# Editing a minibinder against a cullin N-terminal domain-containing protein

Target sequence: MERVMHCLDKSTEEPIVKVVERELISKHMKTIVEMENSGLVHMLKNGKTEDLACMYKLFSRVPNGLKTMCECMSSYLREQGKALVSEEGEGKNPVDYIQGLLDLKSRFDRFLQESFNNDRLFKQTIAGDFEYFLNLNSRSPEYLSLFIDDKLKKESKD

Starting binder sequence: PSEEEKEKERLAFKEYVLPLVIFLYEVRFELELNRKAEEVIQEAEAAPDGSITKEDVAERIGLHEEEFERNMREAYPKAELLADKIATYHMLN

The predicted pose of the binder on its target:
């Protein structure tokens, strides 16, 4: 929808044939960005901040490049966050989960500052992903307090 | 282990946990700040030309930053109590 609306906006100034050609160019650019997705995941996983910065500059020159890059980054971030929640099985210490979230947030805050030029789209997307994680399984300080209170009550009954 | 050694271990664990609990509060308030700042920016972008200046936006965001700082100050004693509670639970396994 957004790609079509963008092309239609430009078509008010250009022939329809050029609009179709632009759609084909945009499709090829999306494919090129998707082919680089494994490279992006590798850079994120290994903390390649300089490589990520270069990739950010490259994708900023491609129509919808930053949007696509941001979506790939968010997919990776959500996968990592879900892995932390899934590993918090019954009986696990909640401190390990919090430590994992802190480590993940520190990494992405660093990426935002050092690689993504504090880009508004990236900042909003990362923030939304962490809001999603914090709402999964109600991982608030209040929840932790109630969880610990329950555990301490059970220990005292022994 | 002596009672002194057990308390020393509990306090060491509390020192480790405290920044993690503060992080949970900080993330919550940071998310709230980001949401409010985005609303200010969007309102300015939708407004008639010149009715909301960049200085006006910065001032409004600054008020939300002050709220963030106040919320963090109010959260510190709560975070200390929670970290203490978690450390006590840790010593019980």

The target was a cullin N-terminal domain-containing protein from Bilateria, and the site lay across several of its helices. The 93-residue binder's first helix faced a nonpolar stretch around target Val95, Ile98, Leu102 and Pro141, then ran on toward target Arg120 and Gln124. Its second helix followed the target from Pro141 to Glu155.

All complexes were modelled, and every binding outcome was a prediction rather than a measurement. Each mutant was built on and compared with the template, meaning the best design up to that point.

## 1. Glu38Asn/Leu82Tyr

Judged against the template, this mutant's predicted hold on the target was far looser. Binder Glu38, in helix 1, had formed a salt bridge with target Arg120 and a hydrogen bond with Gln124. Binder Leu82, in helix 2, had rested against target Pro141, Leu144 and Ser145. The mutant could not be placed reliably, and the lost charge, the bulkier ring or both may have been responsible.

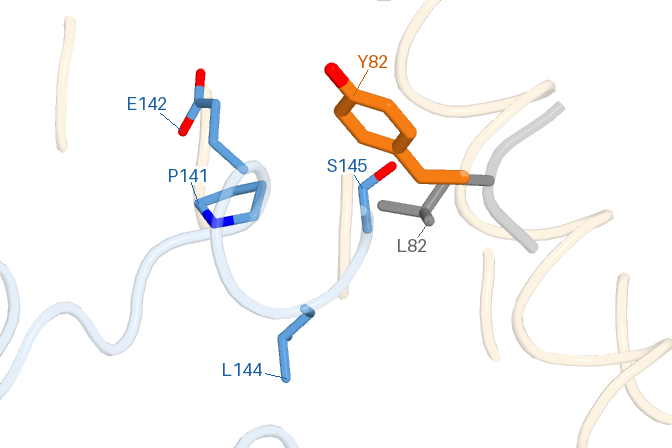
Leu82Tyr beside target Pro141, Glu142, Leu144 and Ser145, with the old side chain gray, the new one orange and target residues blue. Here and below, any dashes link polar atoms that lie close in one sampled model; the text counts only contacts that most of the models share.

## 2. Glu38Ala/Leu92Lys

Glu38Ala/Leu92Lys unfavorably shifted modelled binding. Alanine removed the carboxylate that had paired with target Arg120, while lysine replaced a leucine lying against target Glu155 at the end of helix 2. Lysine might in principle pair with that glutamate, but no dependable pose emerged to show it, and the two effects could not be separated.

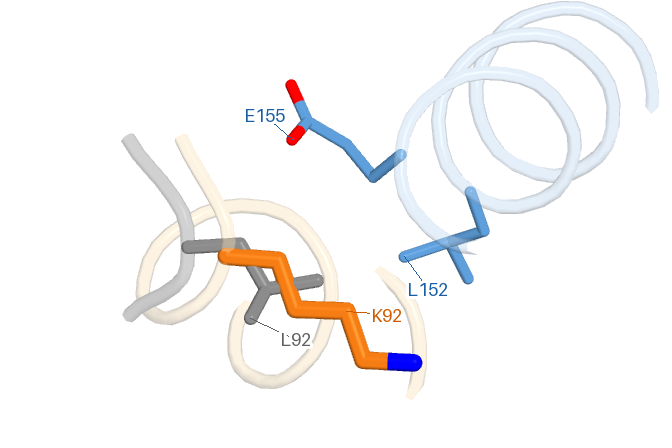
Leu92Lys near target Leu152 and Glu155, with the mutant laid onto the template's pose.

## 3. Glu38Lys

Glu38Lys in the binder was expected to lower affinity. It put a positive charge where an acid had engaged target Arg120 and Gln124. The binding geometry was uncertain, but replacing attraction to the arginine with repulsion was a plausible cause.

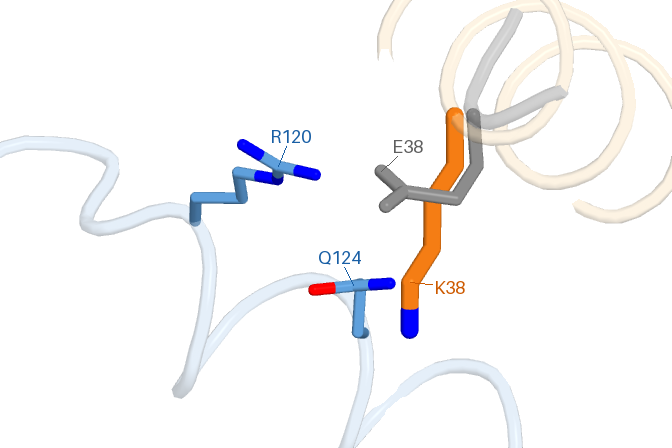
Glu38Lys near target Arg120 and Gln124, with the mutant superimposed on the template's pose.

## 4. Tyr16Val/Leu24Val

Predicted binding by Tyr16Val/Leu24Val trailed that of the template. In helix 1, Tyr16 had covered target Val95 and hydrogen-bonded to Gln99, while Leu24 had met target Ile98 and Pro141. Valine has less reach than either and suits helices less well. Either shortening could have mattered, although the model gave no trustworthy placement to check.

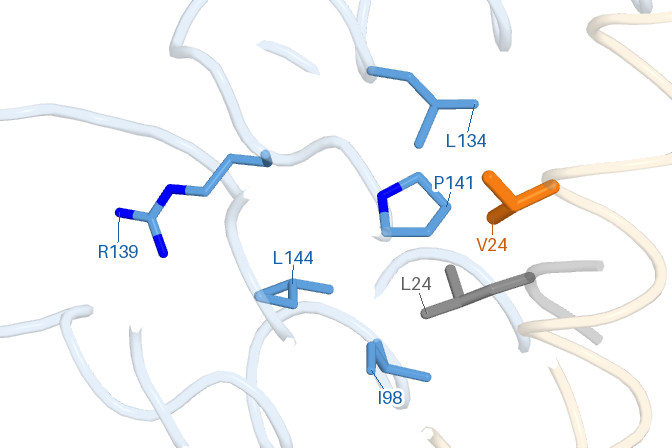
Leu24Val among target Ile98, Leu134, Arg139, Pro141 and Leu144.

## 5. Glu45Tyr

Introducing Glu45Tyr was predicted to lower binding. Binder Glu45, late in helix 1, had supplied a second salt bridge to target Arg120, which a neutral tyrosine cannot make. The pose was unresolved, but the result suggested that the arginine was better served with both acids present.

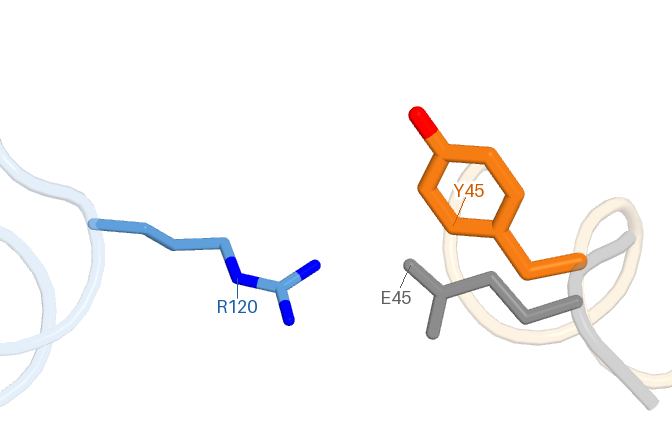
Glu45Tyr beside target Arg120.

## 6. Glu38Ser

The Glu38Ser mutant was expected to bind more weakly than the template, and its position on the target was uncertain. Serine can form hydrogen bonds, but it lacks the length and charge with which glutamate had engaged target Arg120 and Gln124. Since even a neutral replacement was costly, the missing acid seemed the common factor at position 38.

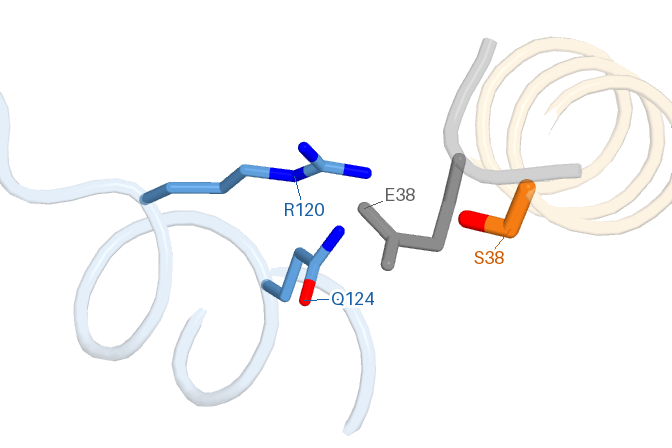
Glu38Ser with target Arg120 and Gln124.

## 7. Arg28Asn/Gln42Thr

This mutant's modelled hold was neither firmer nor looser than the template's. In helix 1, position 28 exchanged a salt bridge to target Glu142 for contact with Pro141, while position 42 only grazed target Arg120 before and after. Binder Leu31 gained target Phe130, but binder Leu20 and Val27 lost target Gln99 and Leu134, respectively. The salt bridge was apparently dispensable or offset by the new packing. The template was kept.

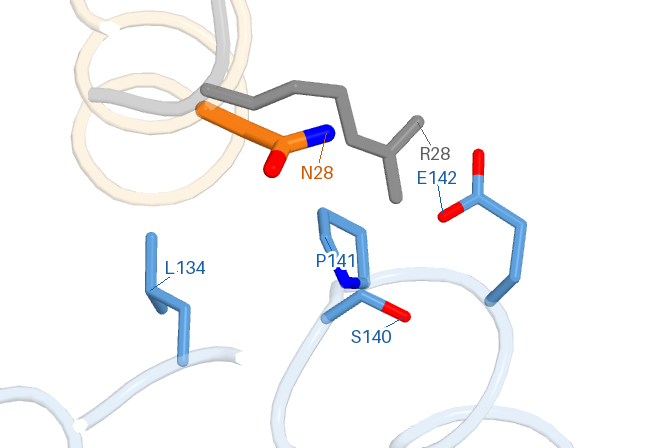
Arg28Asn near target Leu134, Ser140, Pro141 and Glu142.

## 8. Arg28Lys/Glu32Ile

Arg28Lys/Glu32Ile shifted predicted binding favorably by a large margin, and the mutant became the template. Binder Lys28 kept the salt bridge to target Glu142 and also lay against Pro141. Binder Ile32 brushed target Glu131, where the original glutamate had made no lasting contact.

Nearby, binder Leu31 gained target Phe130 and binder Asn34 hydrogen-bonded to target Gln124. Earlier in the helix, binder Val17, Leu20 and Phe23 lost target Val95, Gln99 and Leu101, respectively. The lysine's combination of packing and charge may have helped, as may removing an acid near target Glu131, but neither edit was tested alone.

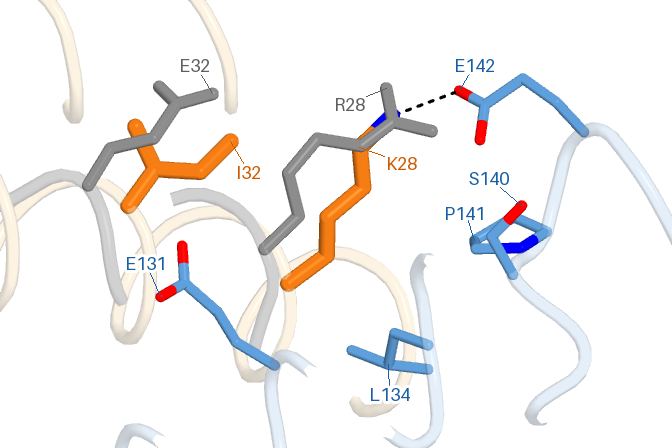
Arg28Lys/Glu32Ile alongside target Glu131, Leu134, Ser140, Pro141 and Glu142.

## 9. Glu66Ile

Glu66Ile was expected to leave affinity intact. Neither side chain at this helix 2 position engaged the target consistently, which probably explained why swapping a charge for a hydrocarbon mattered so little. The edit was not carried forward.

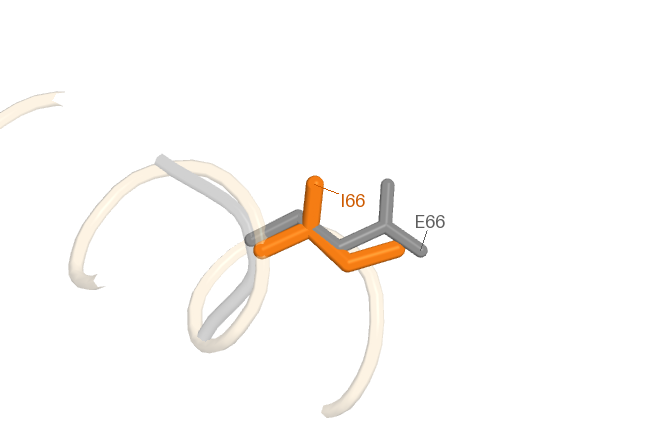
Glu66Ile, with no target residue close enough to draw.

## 10. Lys85Ser

Computed binding by Lys85Ser fell far behind the template's. Binder Lys85, in helix 2, had hydrogen-bonded to target Ser145 and lain along Asp149, forming a salt bridge with it. Serine only skimmed target Ile148, Asp149 and Leu152. Binder Val17 regained target Val95, but this seemed a poor substitute for a long, positive side chain.

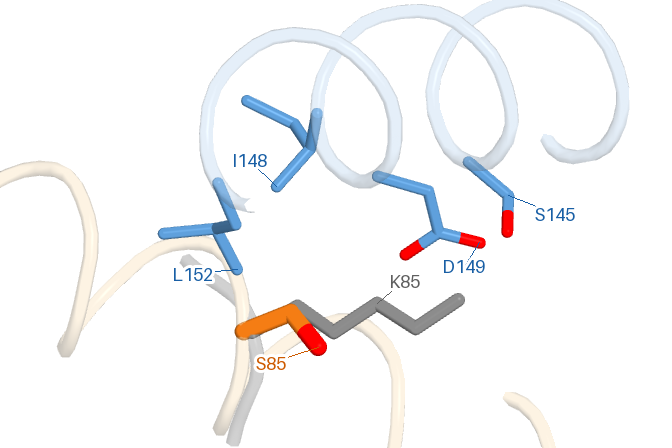
Lys85Ser near target Ser145, Ile148, Asp149 and Leu152.

## 11. Arg35Leu/Asn93Lys

Introducing Arg35Leu/Asn93Lys lowered predicted binding. Binder Arg35, in helix 1, had both leaned on target Glu131 and formed a salt bridge with it, whereas leucine just reached target Gln124. At the binder's tail, lysine lost asparagine's faint contact with target Glu155. Neighboring contacts also rearranged, with binder Asn34 exchanging its hydrogen bond to target Gln124 for packing against Lys123. The missing salt bridge was the likelier cause, though the paired edits left this open.

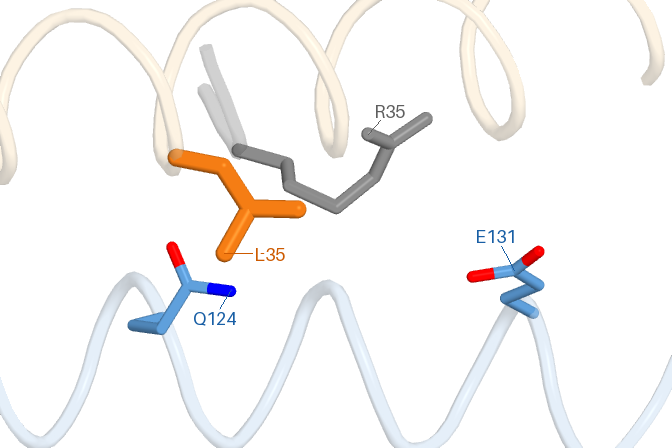
Arg35Leu with target Gln124 and Glu131.

## 12. Glu45Asp/Leu82Tyr

The Glu45Asp/Leu82Tyr mutant was expected to bind far more weakly than the template, and no credible pose was found. Aspartate kept the charge that had paired with target Arg120 but shortened its reach. Tyrosine again replaced the leucine against target Pro141 and Ser145. Both mutants containing Tyr82 had now fared very poorly, suggesting crowding, but each carried another edit.

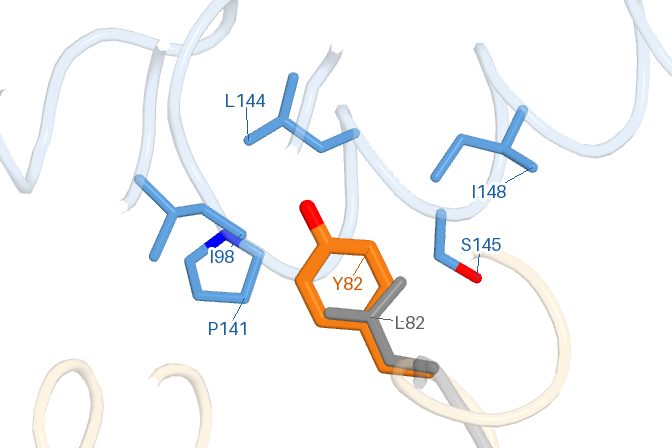
Leu82Tyr among target Ile98, Pro141, Leu144, Ser145 and Ile148.

## 13. Leu82Val/Tyr89Asn

Against the template, this mutant's predicted grip was much looser. Both edits shrank side chains on helix 2, where Leu82 had contacted target Pro141 and Ser145, and Tyr89 had covered target Lys151 and Leu152. Reduced nonpolar packing was a reasonable explanation, but the placement was unreliable and neither edit could be singled out.

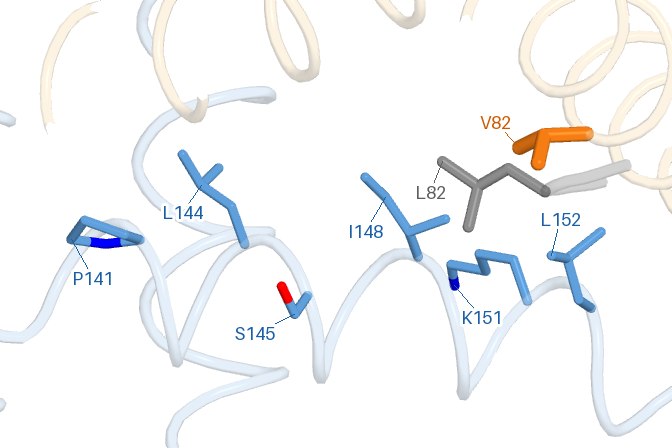
Leu82Val near target Pro141, Leu144, Ser145, Ile148, Lys151 and Leu152.

## 14. Tyr16Lys

Tyr16Lys brought a large unfavorable shift in modelled binding. The tyrosine ring had rested against target Val95, while lysine found no stable partner. Binder Leu82 regained target Leu144 without making up the difference. Consistent with the earlier mutant containing Val16, this nonpolar spot appeared to favor a broad ring.

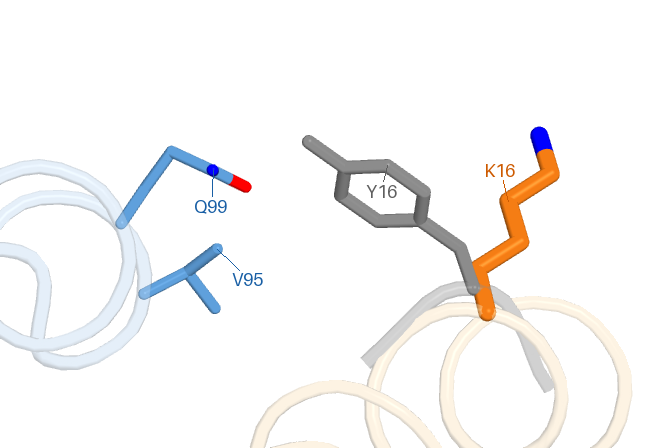
Tyr16Lys beside target Val95 and Gln99.

## 15. Lys85Glu

Lys85Glu was expected to lower affinity sharply. Glutamate kept none of lysine's interactions with target Ser145 and Asp149, and its charge would tend to repel the aspartate. Because neutral serine had also been very costly, losing the lysine's interactions was probably enough to explain the drop.

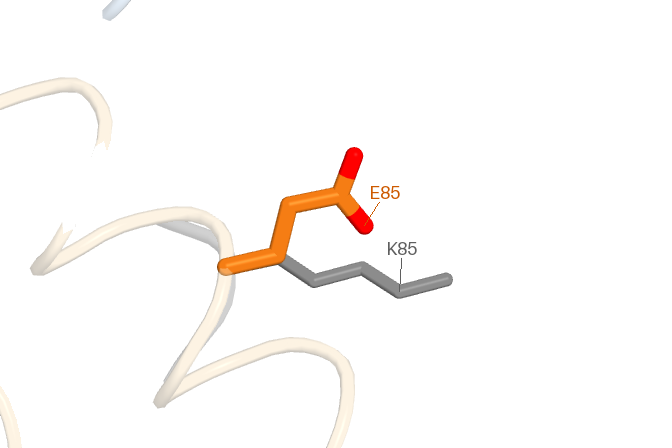
Lys85Glu with the old binder laid onto the new pose and no target residue near enough to draw.

## 16. Glu38Ala

Predicted binding by Glu38Ala trailed the template's by a wide margin. The salt bridge to target Arg120 disappeared, and close contact with target Gln124 dwindled to a light touch. Binder Asn34 also lost its hydrogen bond to that glutamine, although binder Leu20 regained target Gln99. Tested alone, alanine supported the inference that position 38 needed glutamate's charge and reach.

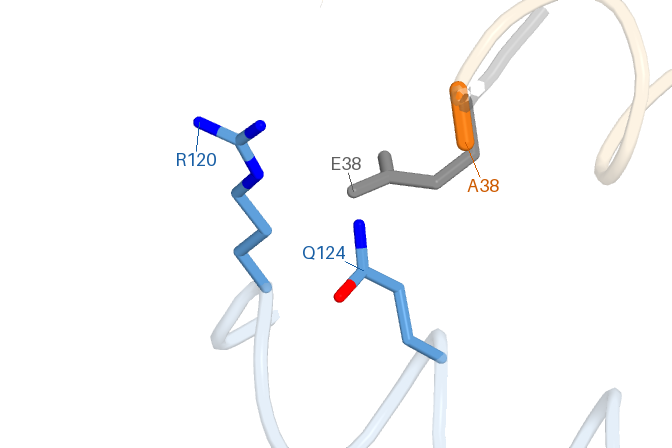
Glu38Ala facing target Arg120 and Gln124.

## 17. Phe23Arg

Introducing Phe23Arg raised predicted binding, and the mutant became the template. Binder Arg23 lay against target Leu102 as phenylalanine had, presumably using the nonpolar part of its side chain. Binder Leu24 and Leu82 gained target Leu134 and Leu144, respectively, and binder Glu38 recovered its hydrogen bond to target Gln124.

Binder Lys28 lost target Pro141, while binder Glu30 lost both a salt bridge to target Lys105 and an unfavorable approach to Asp109. The arginine itself made no new contact, so the benefit may have come from reseating of the interface.

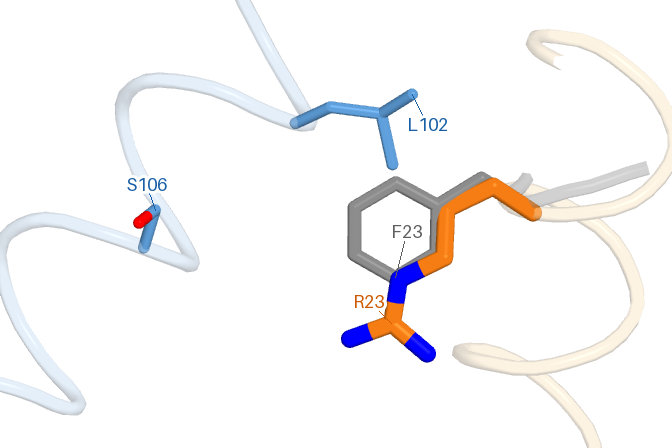
Phe23Arg near target Leu102 and Ser106.

## 18. Gln42Glu/Ala46Lys

The Gln42Glu/Ala46Lys mutant was expected to bind on par with the template, which was retained. Binder Glu42 turned glancing contacts into a salt bridge with target Arg120 and a hydrogen bond with Gln124. Binder position 46 stayed clear of the target. With binder Glu38 and Glu45 already engaging the arginine, another acid may have had little to add.

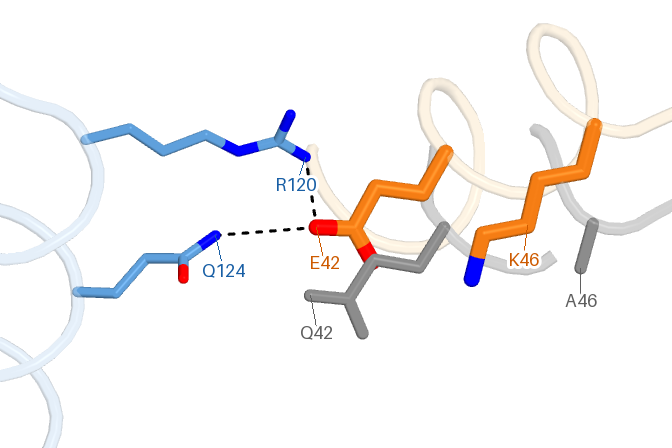
Gln42Glu/Ala46Lys with target Arg120 and Gln124.

## The resulting design

The best design overall was mutant 17, which carried Phe23Arg/Arg28Lys/Glu32Ile. It was predicted to bind far better than the starting design, and its interface was modelled with confidence.

Final binder sequence: PSEEEKEKERLAFKEYVLPLVIRLYEVKFELILNRKAEEVIQEAEAAPDGSITKEDVAERIGLHEEEFERNMREAYPKAELLADKIATYHMLN

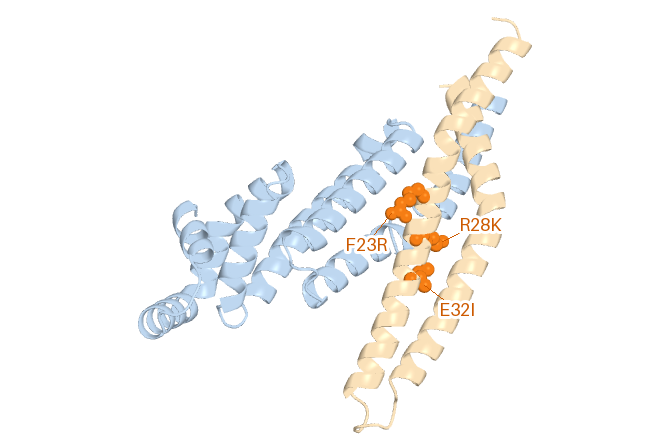
The whole final complex, with the target pale blue, the binder pale orange and side chains that differ from the start shown as orange spheres.

## What this target wants from a binder

The predictions favored charged anchors on both binder helices. Single edits supported Glu38 against target Arg120 and Gln124, Glu45 against target Arg120, and Lys85 against target Ser145 and Asp149. Paired edits gave less direct support to binder Arg35 opposite target Glu131, and to binder Lys28 with Ile32 near target Glu142 and Glu131.

For packing, the predictions favored binder Tyr16 over target Val95, and arginine over phenylalanine at binder position 23, beside target Leu102. Binder Leu24 and Leu82 around target Pro141, and binder Tyr89 against target Lys151 and Leu152, also seemed worth keeping, though none was edited alone.

The changes to avoid were neutralizing or reversing the charged anchors, replacing the ring at position 16 and, more tentatively, shrinking the packing residues or resizing Leu82. Another acid near target Arg120 and an edit away from the interface brought no predicted gain.